A phenylalanine, set among leucine, valine, serine and threonine side chains, marks the middle of this site on an HPt domain-containing protein from Treponema. The surrounding surface is mostly helical and rich in acidic residues.

Target sequence: MYLDKAAAMELVDGDMEIYMSLLETFIEAYEKDEAEIDRLKVLLNASAEAVLSDDVLRENVRKTAHKIKGSSYTVGANILGDSAKNIEKFLVEPSNIKSPANIELLDGFLAKFKENYANTLKEMKAVIA

Starting minibinder, 63 residues: SEEEEAAGEADDAGLPPFFRKLRRQMRKLARMIRALADVDPREARRAQRILTVAQNFFSLVSN

Here is the predicted structure of the unmutated complex.
């Protein structure tokens, strides 16, 4: 399950109204806020090669992954949160950045994040509908 | 009260609409905590836990 509603409801002590608002805010931040849409698109379209070779792009991807990790865990989207965490942890370690052998590993993390984002948003929208 | 809600909505004017809805609910929780603190401390503590979750989330998504 991409959205663990039971765990999220535990965090908000069963307050469905607050939970629905958290989900709406997450969805609308990445579908209606131009700045956040742009940051998300950078992460979703990033290639490992570009991220490893461009310090500015890399920091933007890391920051976006950090934000999505935290907000995902808060709404019970642990699979998405874990995939964002894998990207962030990879990018904060200098030895990972300096090894060309790591292109395939980072590509895998980025691809998994993209898949998990799509499936998580689908489940979030189903809860709100 | 409607005056508190109207004042809070004025403070929210620079936020995207979806942030205003969450902010309004956070203010409602804050009012409940104050109103219940001496009357129903269990419910006040529950409201505080929920408010903390919403505040952390808001901080993350609003920069």
């Amino acid at each position: 399950m991409y959205l663990d509603k039971a765990a999220a409801m535990e965090l908000v002590d069963g307050d469905m109204e607050i939970y629905m608002s958290l989900l709406e805010t997450f969805i609308e931040a990445y579908e209606k806020d131009e700045a956040e849409i742009d940051r998300l698109k950078v992460l979703l379209n990033a290639s490992a090669e570009a991220v490893l070779s461009d310090d500015v792009l890399r920091e933007n991807v890391r920051k976006t992954a950090h934000k999505i990790k935290g907000s995902s865990y808060t709404v019970g989207a642990n699979i998405l949160g874990d995939s964002a965490k894998n990207i962030e942890k990879f990018l904060v370690e200098p030895s990972n950045i300096k090894s060309p052998a790591n292109i395939e590993l980072l590509d895998g993390f980025l691809a998994k994040f993209k898949e998990n984002y799509a499936n998580t948003l689908k489940e979030m929208k189903a809860v709100i509908a | 009260s409607e005056e508190e809600e109207a004042a809070g909505e004025a403070d929210d004017a620079g936020l995207p609409p979806f942030f205003r809805k969450l902010r309004r609910q956070m203010r409602k929780l804050a009012r409940m905590i104050r109103a219940l603190a001496d009357v129903d401390p269990r419910e006040a503590r529950r409201a505080q836990r929920i408010l903390t979750v919403a505040q952390n989330f808001f901080s993350l998504v609003s920069n």

The binder meets the target with its second and third helices. Each step makes one or more replacements in the reference, meaning the best design so far. However plausible they look, the structures and binding effects here are all computed, not measured.

## Step 1: R46F

Binder Arg46, in helix 3, rests against target Asp13 and hydrogen bonds to its backbone. With R46F, predicted binding suffers. The variant has no reliable pose, but a phenyl ring cannot donate that bond and probably suits the acidic loop poorly.

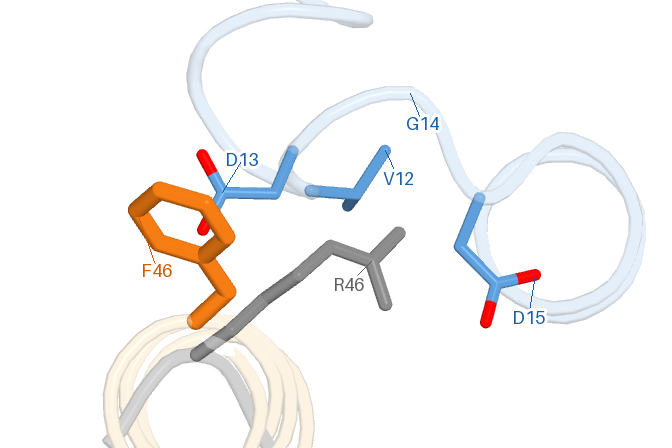
R46F beside target Val12, Asp13, Gly14 and Asp15, with the old side chain gray, the new one orange and target residues blue. In every panel, a dashed line is a polar contact in that particular model; the discussion ignores those that don't recur across predictions.

## Step 2: F57W/N63W

Binder Phe57, in helix 3, sits among target Leu22, Thr25, Phe26, Ser71, Thr74 and Val75, while the terminal Asn63 hydrogen bonds to target Glu36 and Lys67. The predicted direction for binding is downward. The model cannot place this variant confidently. Tryptophan may be too bulky, but either replacement could be responsible.

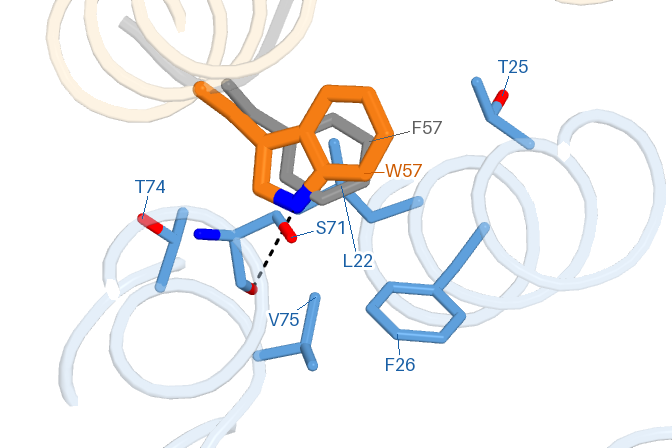
F57W among target Leu22, Thr25, Phe26, Ser71, Thr74 and Val75.

## Step 3: Q25K

Binder Gln25, in helix 2, touches target Ile18 and hydrogen bonds to Ser21. Under Q25K, computed affinity hardly moves. Lysine lies along target Glu17, Ile18 and Ser21 and forms a salt bridge with Glu17, apparently an even trade for the hydrogen bond.

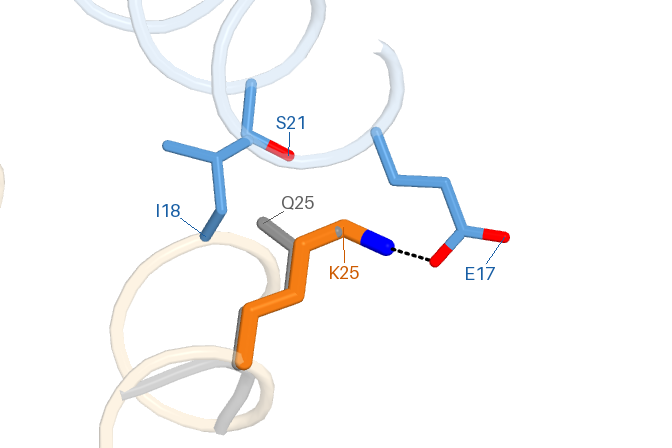
Q25K with target Glu17, Ile18 and Ser21.

## Step 4: E5D/Q25H

Binder Glu5, in helix 1, has no steady target contact, and Gln25 again starts against target Ile18 and Ser21. This variant is predicted to bind about as well as the reference, which stays. There is no dependable pose to explain the tie.

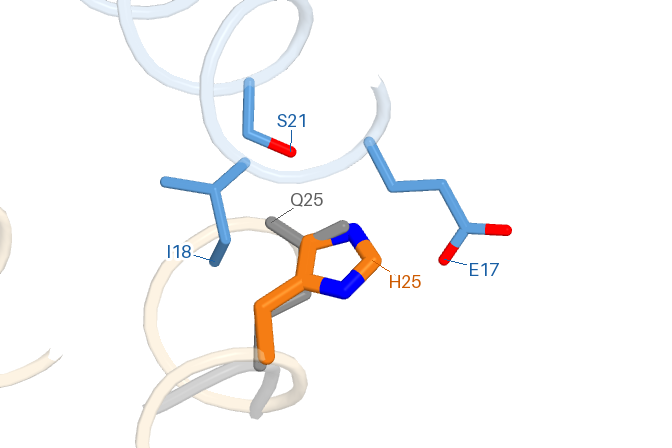
Q25H with target Glu17, Ile18 and Ser21.

## Step 5: K28R

Binder Lys28, in helix 2, only grazes target Glu17. The K28R variant's modelled grip is far tighter than before. Arginine forms salt bridges with target Asp15 and Glu17, probably because its longer reach and broad guanidinium group can span the acids. K28R is carried forward.

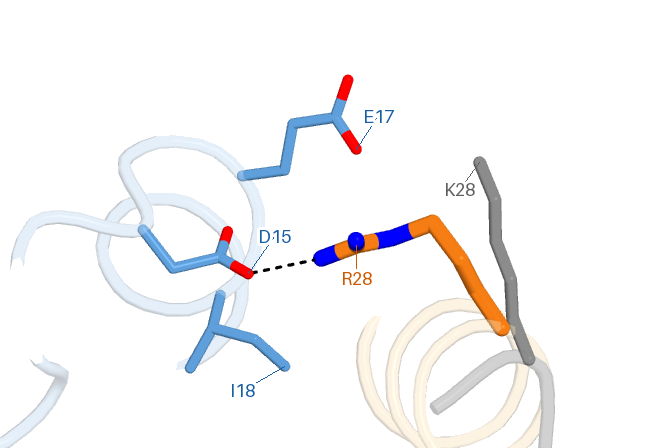
K28R near target Asp15, Glu17 and Ile18.

## Step 6: F19H

Binder Phe19, early in helix 2, leans on target Thr25. With F19H, predicted binding improves. Histidine contacts target Thr25, Glu28 and Ala29, with side-chain and backbone hydrogen bonds to Glu28, so a smaller, polar ring seems to suit this spot.

Elsewhere, binder Leu22 gains target Thr25 and binder Leu60 gains Ser71, while binder Arg28 loses its bridge to Glu17 and binder Ile50 leaves Asp15. F19H joins the reference.

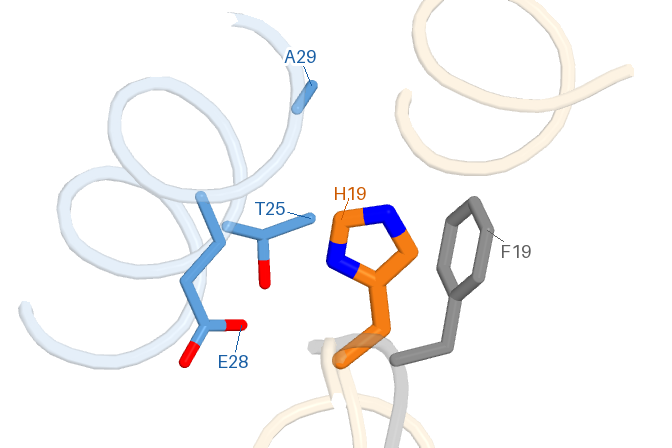
F19H against target Thr25, Glu28 and Ala29.

## Step 7: F57H

Binder Phe57 still occupies the pocket around target Phe26. For F57H, the binding prediction points sharply downward. Histidine hydrogen bonds to target Thr74 and the backbone of target Leu22 but gives up Thr25 and Val75. Binder Val61 picks up Thr25, and binder Arg28 loses its bridge to Asp15. The new bonds probably cannot repay the cost of burying a polar ring that fills less space.

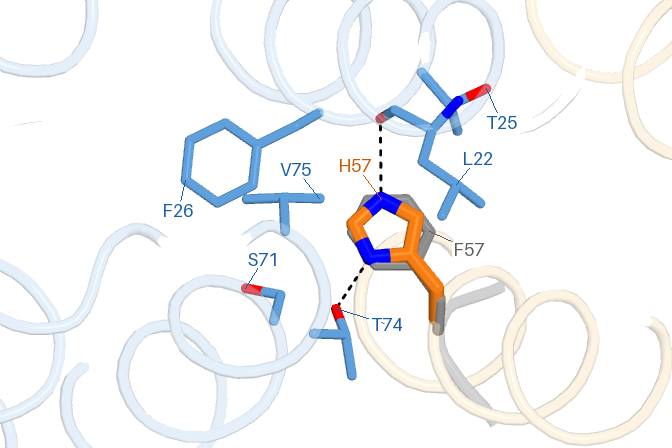
F57H among target Leu22, Thr25, Phe26, Ser71, Thr74 and Val75.

## Step 8: L22N/N63E

Binder Leu22, in helix 2, lies against target Ser21, Leu22 and Thr25, while Asn63 now just brushes target Glu36, Arg39 and Lys67. Under L22N/N63E, computed affinity drops steeply. No trustworthy pose emerges. Losing the leucine's hydrophobic packing is a plausible cause, though the glutamate may contribute.

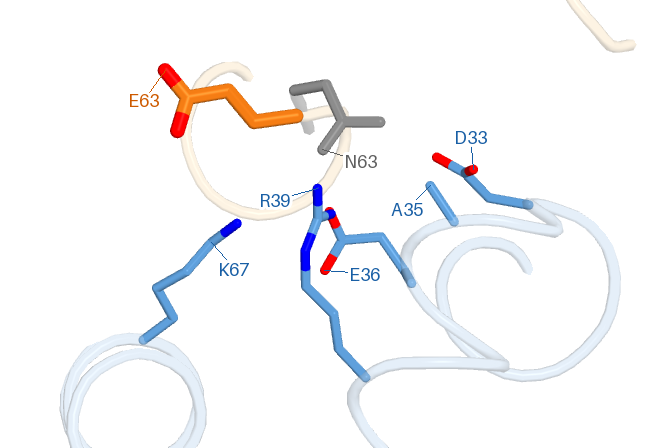
N63E, laid onto the earlier design's pose, near target Asp33, Ala35, Glu36, Arg39 and Lys67.

## Step 9: F57V

The ring of binder Phe57 spans the pocket from target Leu22 to Val75. The F57V variant is expected to bind far less avidly than the reference. Its contacts are uncertain, but valine is presumably too short to fill that space.

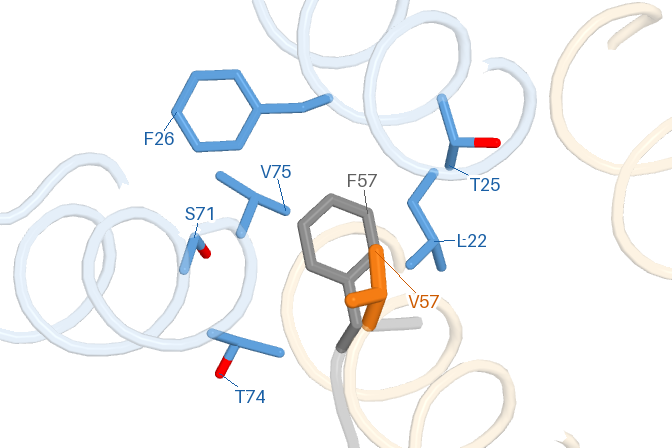
F57V among target Leu22, Thr25, Phe26, Ser71, Thr74 and Val75.

## Step 10: F57I

Isoleucine now replaces the same binder ring beside target Phe26. The modelled grip is far looser than the reference's, again without a reliable pose. Taken with valine and histidine, this suggests that the pocket needs both a flat shape and a nonpolar surface.

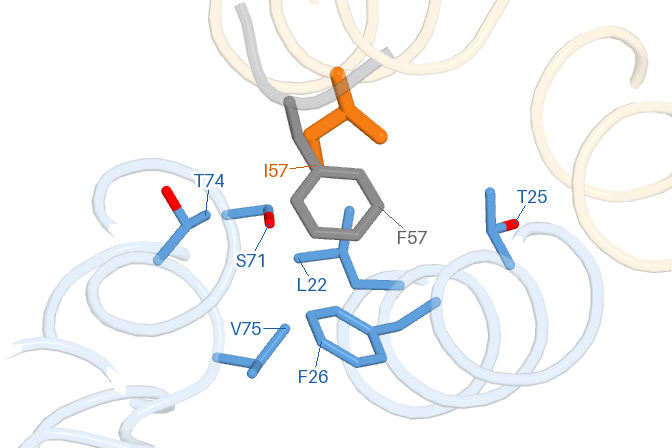
F57I, laid onto the earlier design's pose, among target Leu22, Thr25, Phe26, Ser71, Thr74 and Val75.

## Step 11: L60D

Binder Leu60, late in helix 3, covers target Lys67, Gly70 and Ser71. With L60D, predicted binding suffers badly. Aspartate keeps only Gly70 and makes no salt bridge to Lys67. Glycine leaves the helix backbone exposed, and a nonpolar side chain probably covers it more favorably than a carboxylate that must shed water.

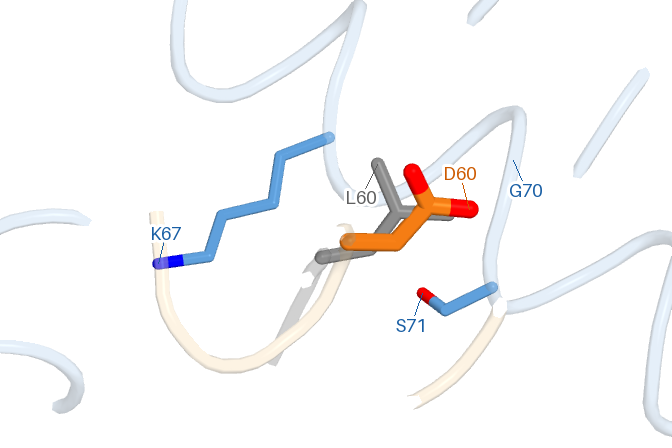
L60D over target Lys67, Gly70 and Ser71.

## Step 12: R28Q/V53K

Binder Arg28 pairs with target Asp15, and Val53, in helix 3, lightly touches target Leu11, Val12 and Thr74. The predicted direction for binding is steeply downward. The pose is unresolved. Glutamine cannot keep the salt bridge, and lysine brings charge to a largely nonpolar patch, so either could be at fault.

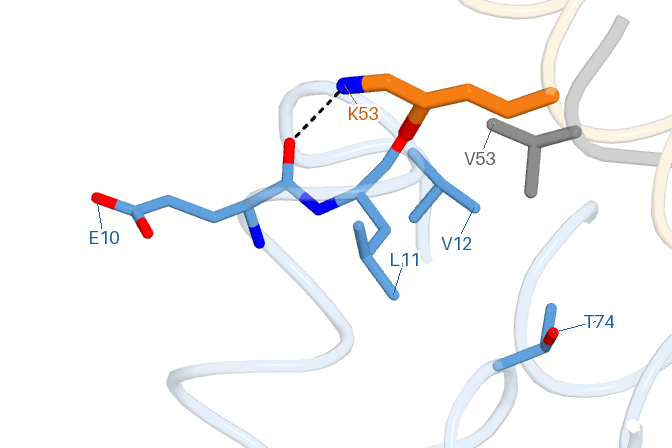
V53K near target Glu10, Leu11, Val12 and Thr74.

## Step 13: L29W

Binder Leu29, in helix 2, rests on target Ile18. Under L29W, computed affinity falls a long way. Without a confident structure, crowding by the large indole ring is only a guess.

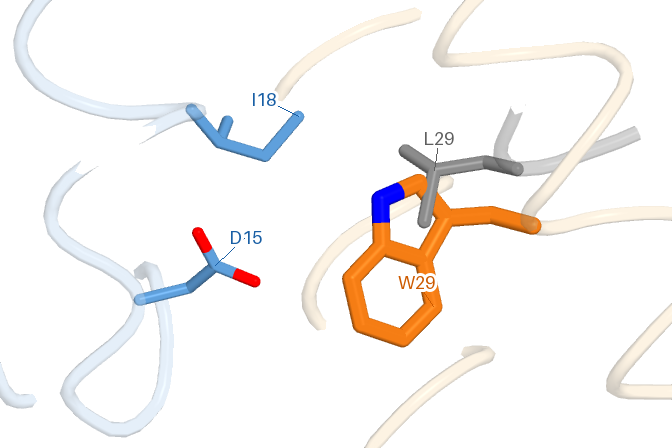
L29W beside target Asp15 and Ile18.

## Step 14: D11A/F18D

Binder Asp11, in helix 1, makes no lasting target contact. Phe18, at the start of helix 2, now lies against target Glu28, Lys32 and Asp33. This variant is predicted to bind far more avidly than the reference, and both replacements are carried forward.

Ala11 stays off the interface. Asp18 sits against target Glu24 and Glu28, despite their like charge, and makes backbone hydrogen bonds to Thr25 and Glu28. Binder Pro16 reaches Glu28 and binder Ser62 gains a backbone hydrogen bond to Lys67, while binder Leu29 leaves Ile18 and binder Arg46 loses a salt bridge to Asp13. Removing the ring may let the helix end seat more closely, but neither replacement is tested alone.

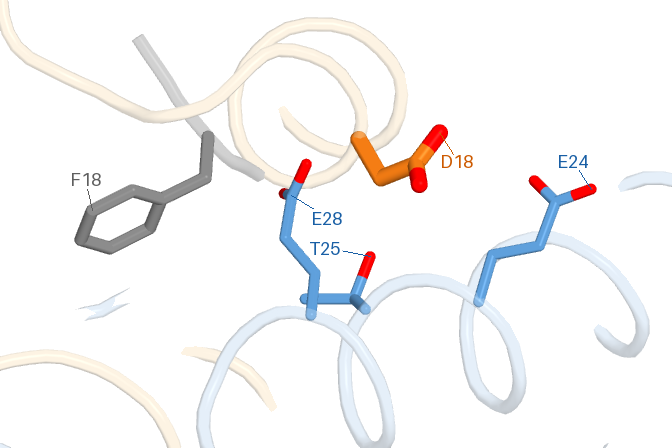
F18D, with the old binder laid onto the new pose, beside target Glu24, Thr25 and Glu28.

## Step 15: D18A/Q25L

Binder Asp18 has the contacts just described, while Gln25 now hydrogen bonds to target Glu17 and touches Ile18. The variant's modelled grip is about the same as before, so the reference stands.

Ala18 keeps the backbone hydrogen bonds, and Leu25 lies against Glu17 and Ile18. Binder Arg28 regains its bridge to Glu17, Pro16 shifts from target Glu28 to Lys32, and His19 loses its hydrogen bonds to Glu28. The carboxylate at position 18 looks dispensable, although opposing effects could be cancelling.

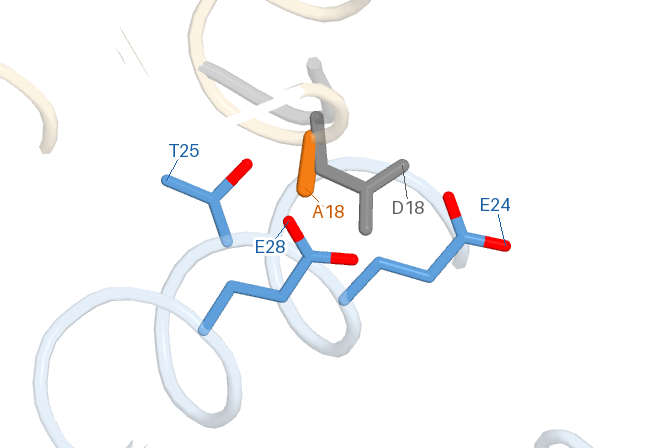
D18A beside target Glu24, Thr25 and Glu28.

## Step 16: H19Y

Binder His19 contacts target Thr25, Glu28 and Ala29 and hydrogen bonds to Glu28. With H19Y, predicted binding suffers greatly. Tyrosine keeps the packing and the backbone bond, but its side chain bonds to target Asp33 instead of Glu28, and binder Ser62 loses its bond to Lys67. These contacts hardly explain so large a loss, though phenylalanine also trails histidine here, suggesting that the larger rings fit less well.

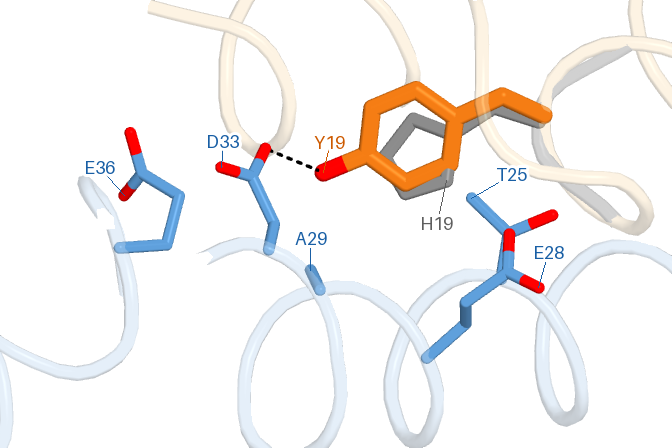
H19Y with target Thr25, Glu28, Ala29, Asp33 and Glu36.

## Step 17: H19E/L60F

Binder His19 is bonded to target Glu28, and Leu60 covers target Lys67, Gly70 and Ser71. For this pair, predicted binding heads sharply downward.

Glu19 retains only the backbone bond to Glu28, and both Phe60 and binder Ser62 lose Lys67. Gains by binder Leu22, Arg46 and Val53, with target Ser21, Asp13 and Leu11 respectively, apparently do not compensate. Charge repulsion at position 19 and poor fit at 60 are both possible causes.

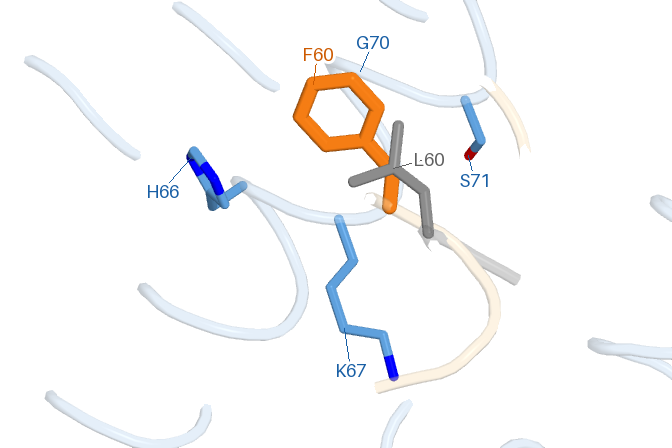
L60F over target His66, Lys67, Gly70 and Ser71.

## What the target wants

The best design overall is D11A/F18D/F19H/K28R, from step 14. It is predicted to bind far better than the start, and its interface is modelled with confidence.

Final sequence: SEEEEAAGEAADAGLPPDHRKLRRQMRRLARMIRALADVDPREARRAQRILTVAQNFFSLVSN

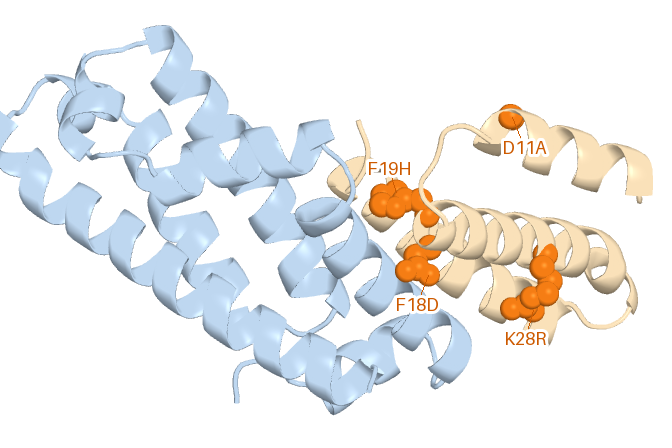
The final complex, with the target pale blue, the binder pale orange and side chains that differ from the start as orange spheres.

The predictions favor a nonpolar center, with binder Phe57 in the pocket around target Phe26 and Leu60 over target Gly70. Binder Leu22 probably belongs to this group, though it is replaced only in a pair.

Around that center, they favor positive charges and hydrogen bond donors facing the target's acids: binder His19 at Glu28 and Arg46 at Asp13, supported by the untested salt bridges from binder Lys21 to Glu24 and Arg49 to Asp13. Arginine is much preferred to lysine at binder position 28, although its bridges do not persist in the final model. A small residue appears to suit position 18, where the backbone does the hydrogen bonding, and position 25 tolerates several side chains.

The models argue against histidine or branched aliphatic residues at binder position 57, aspartate at 60, phenylalanine at 46, tryptophan at 29 and the larger rings tried at 19. They also show that a new hydrogen bond need not make up for the contacts it displaces.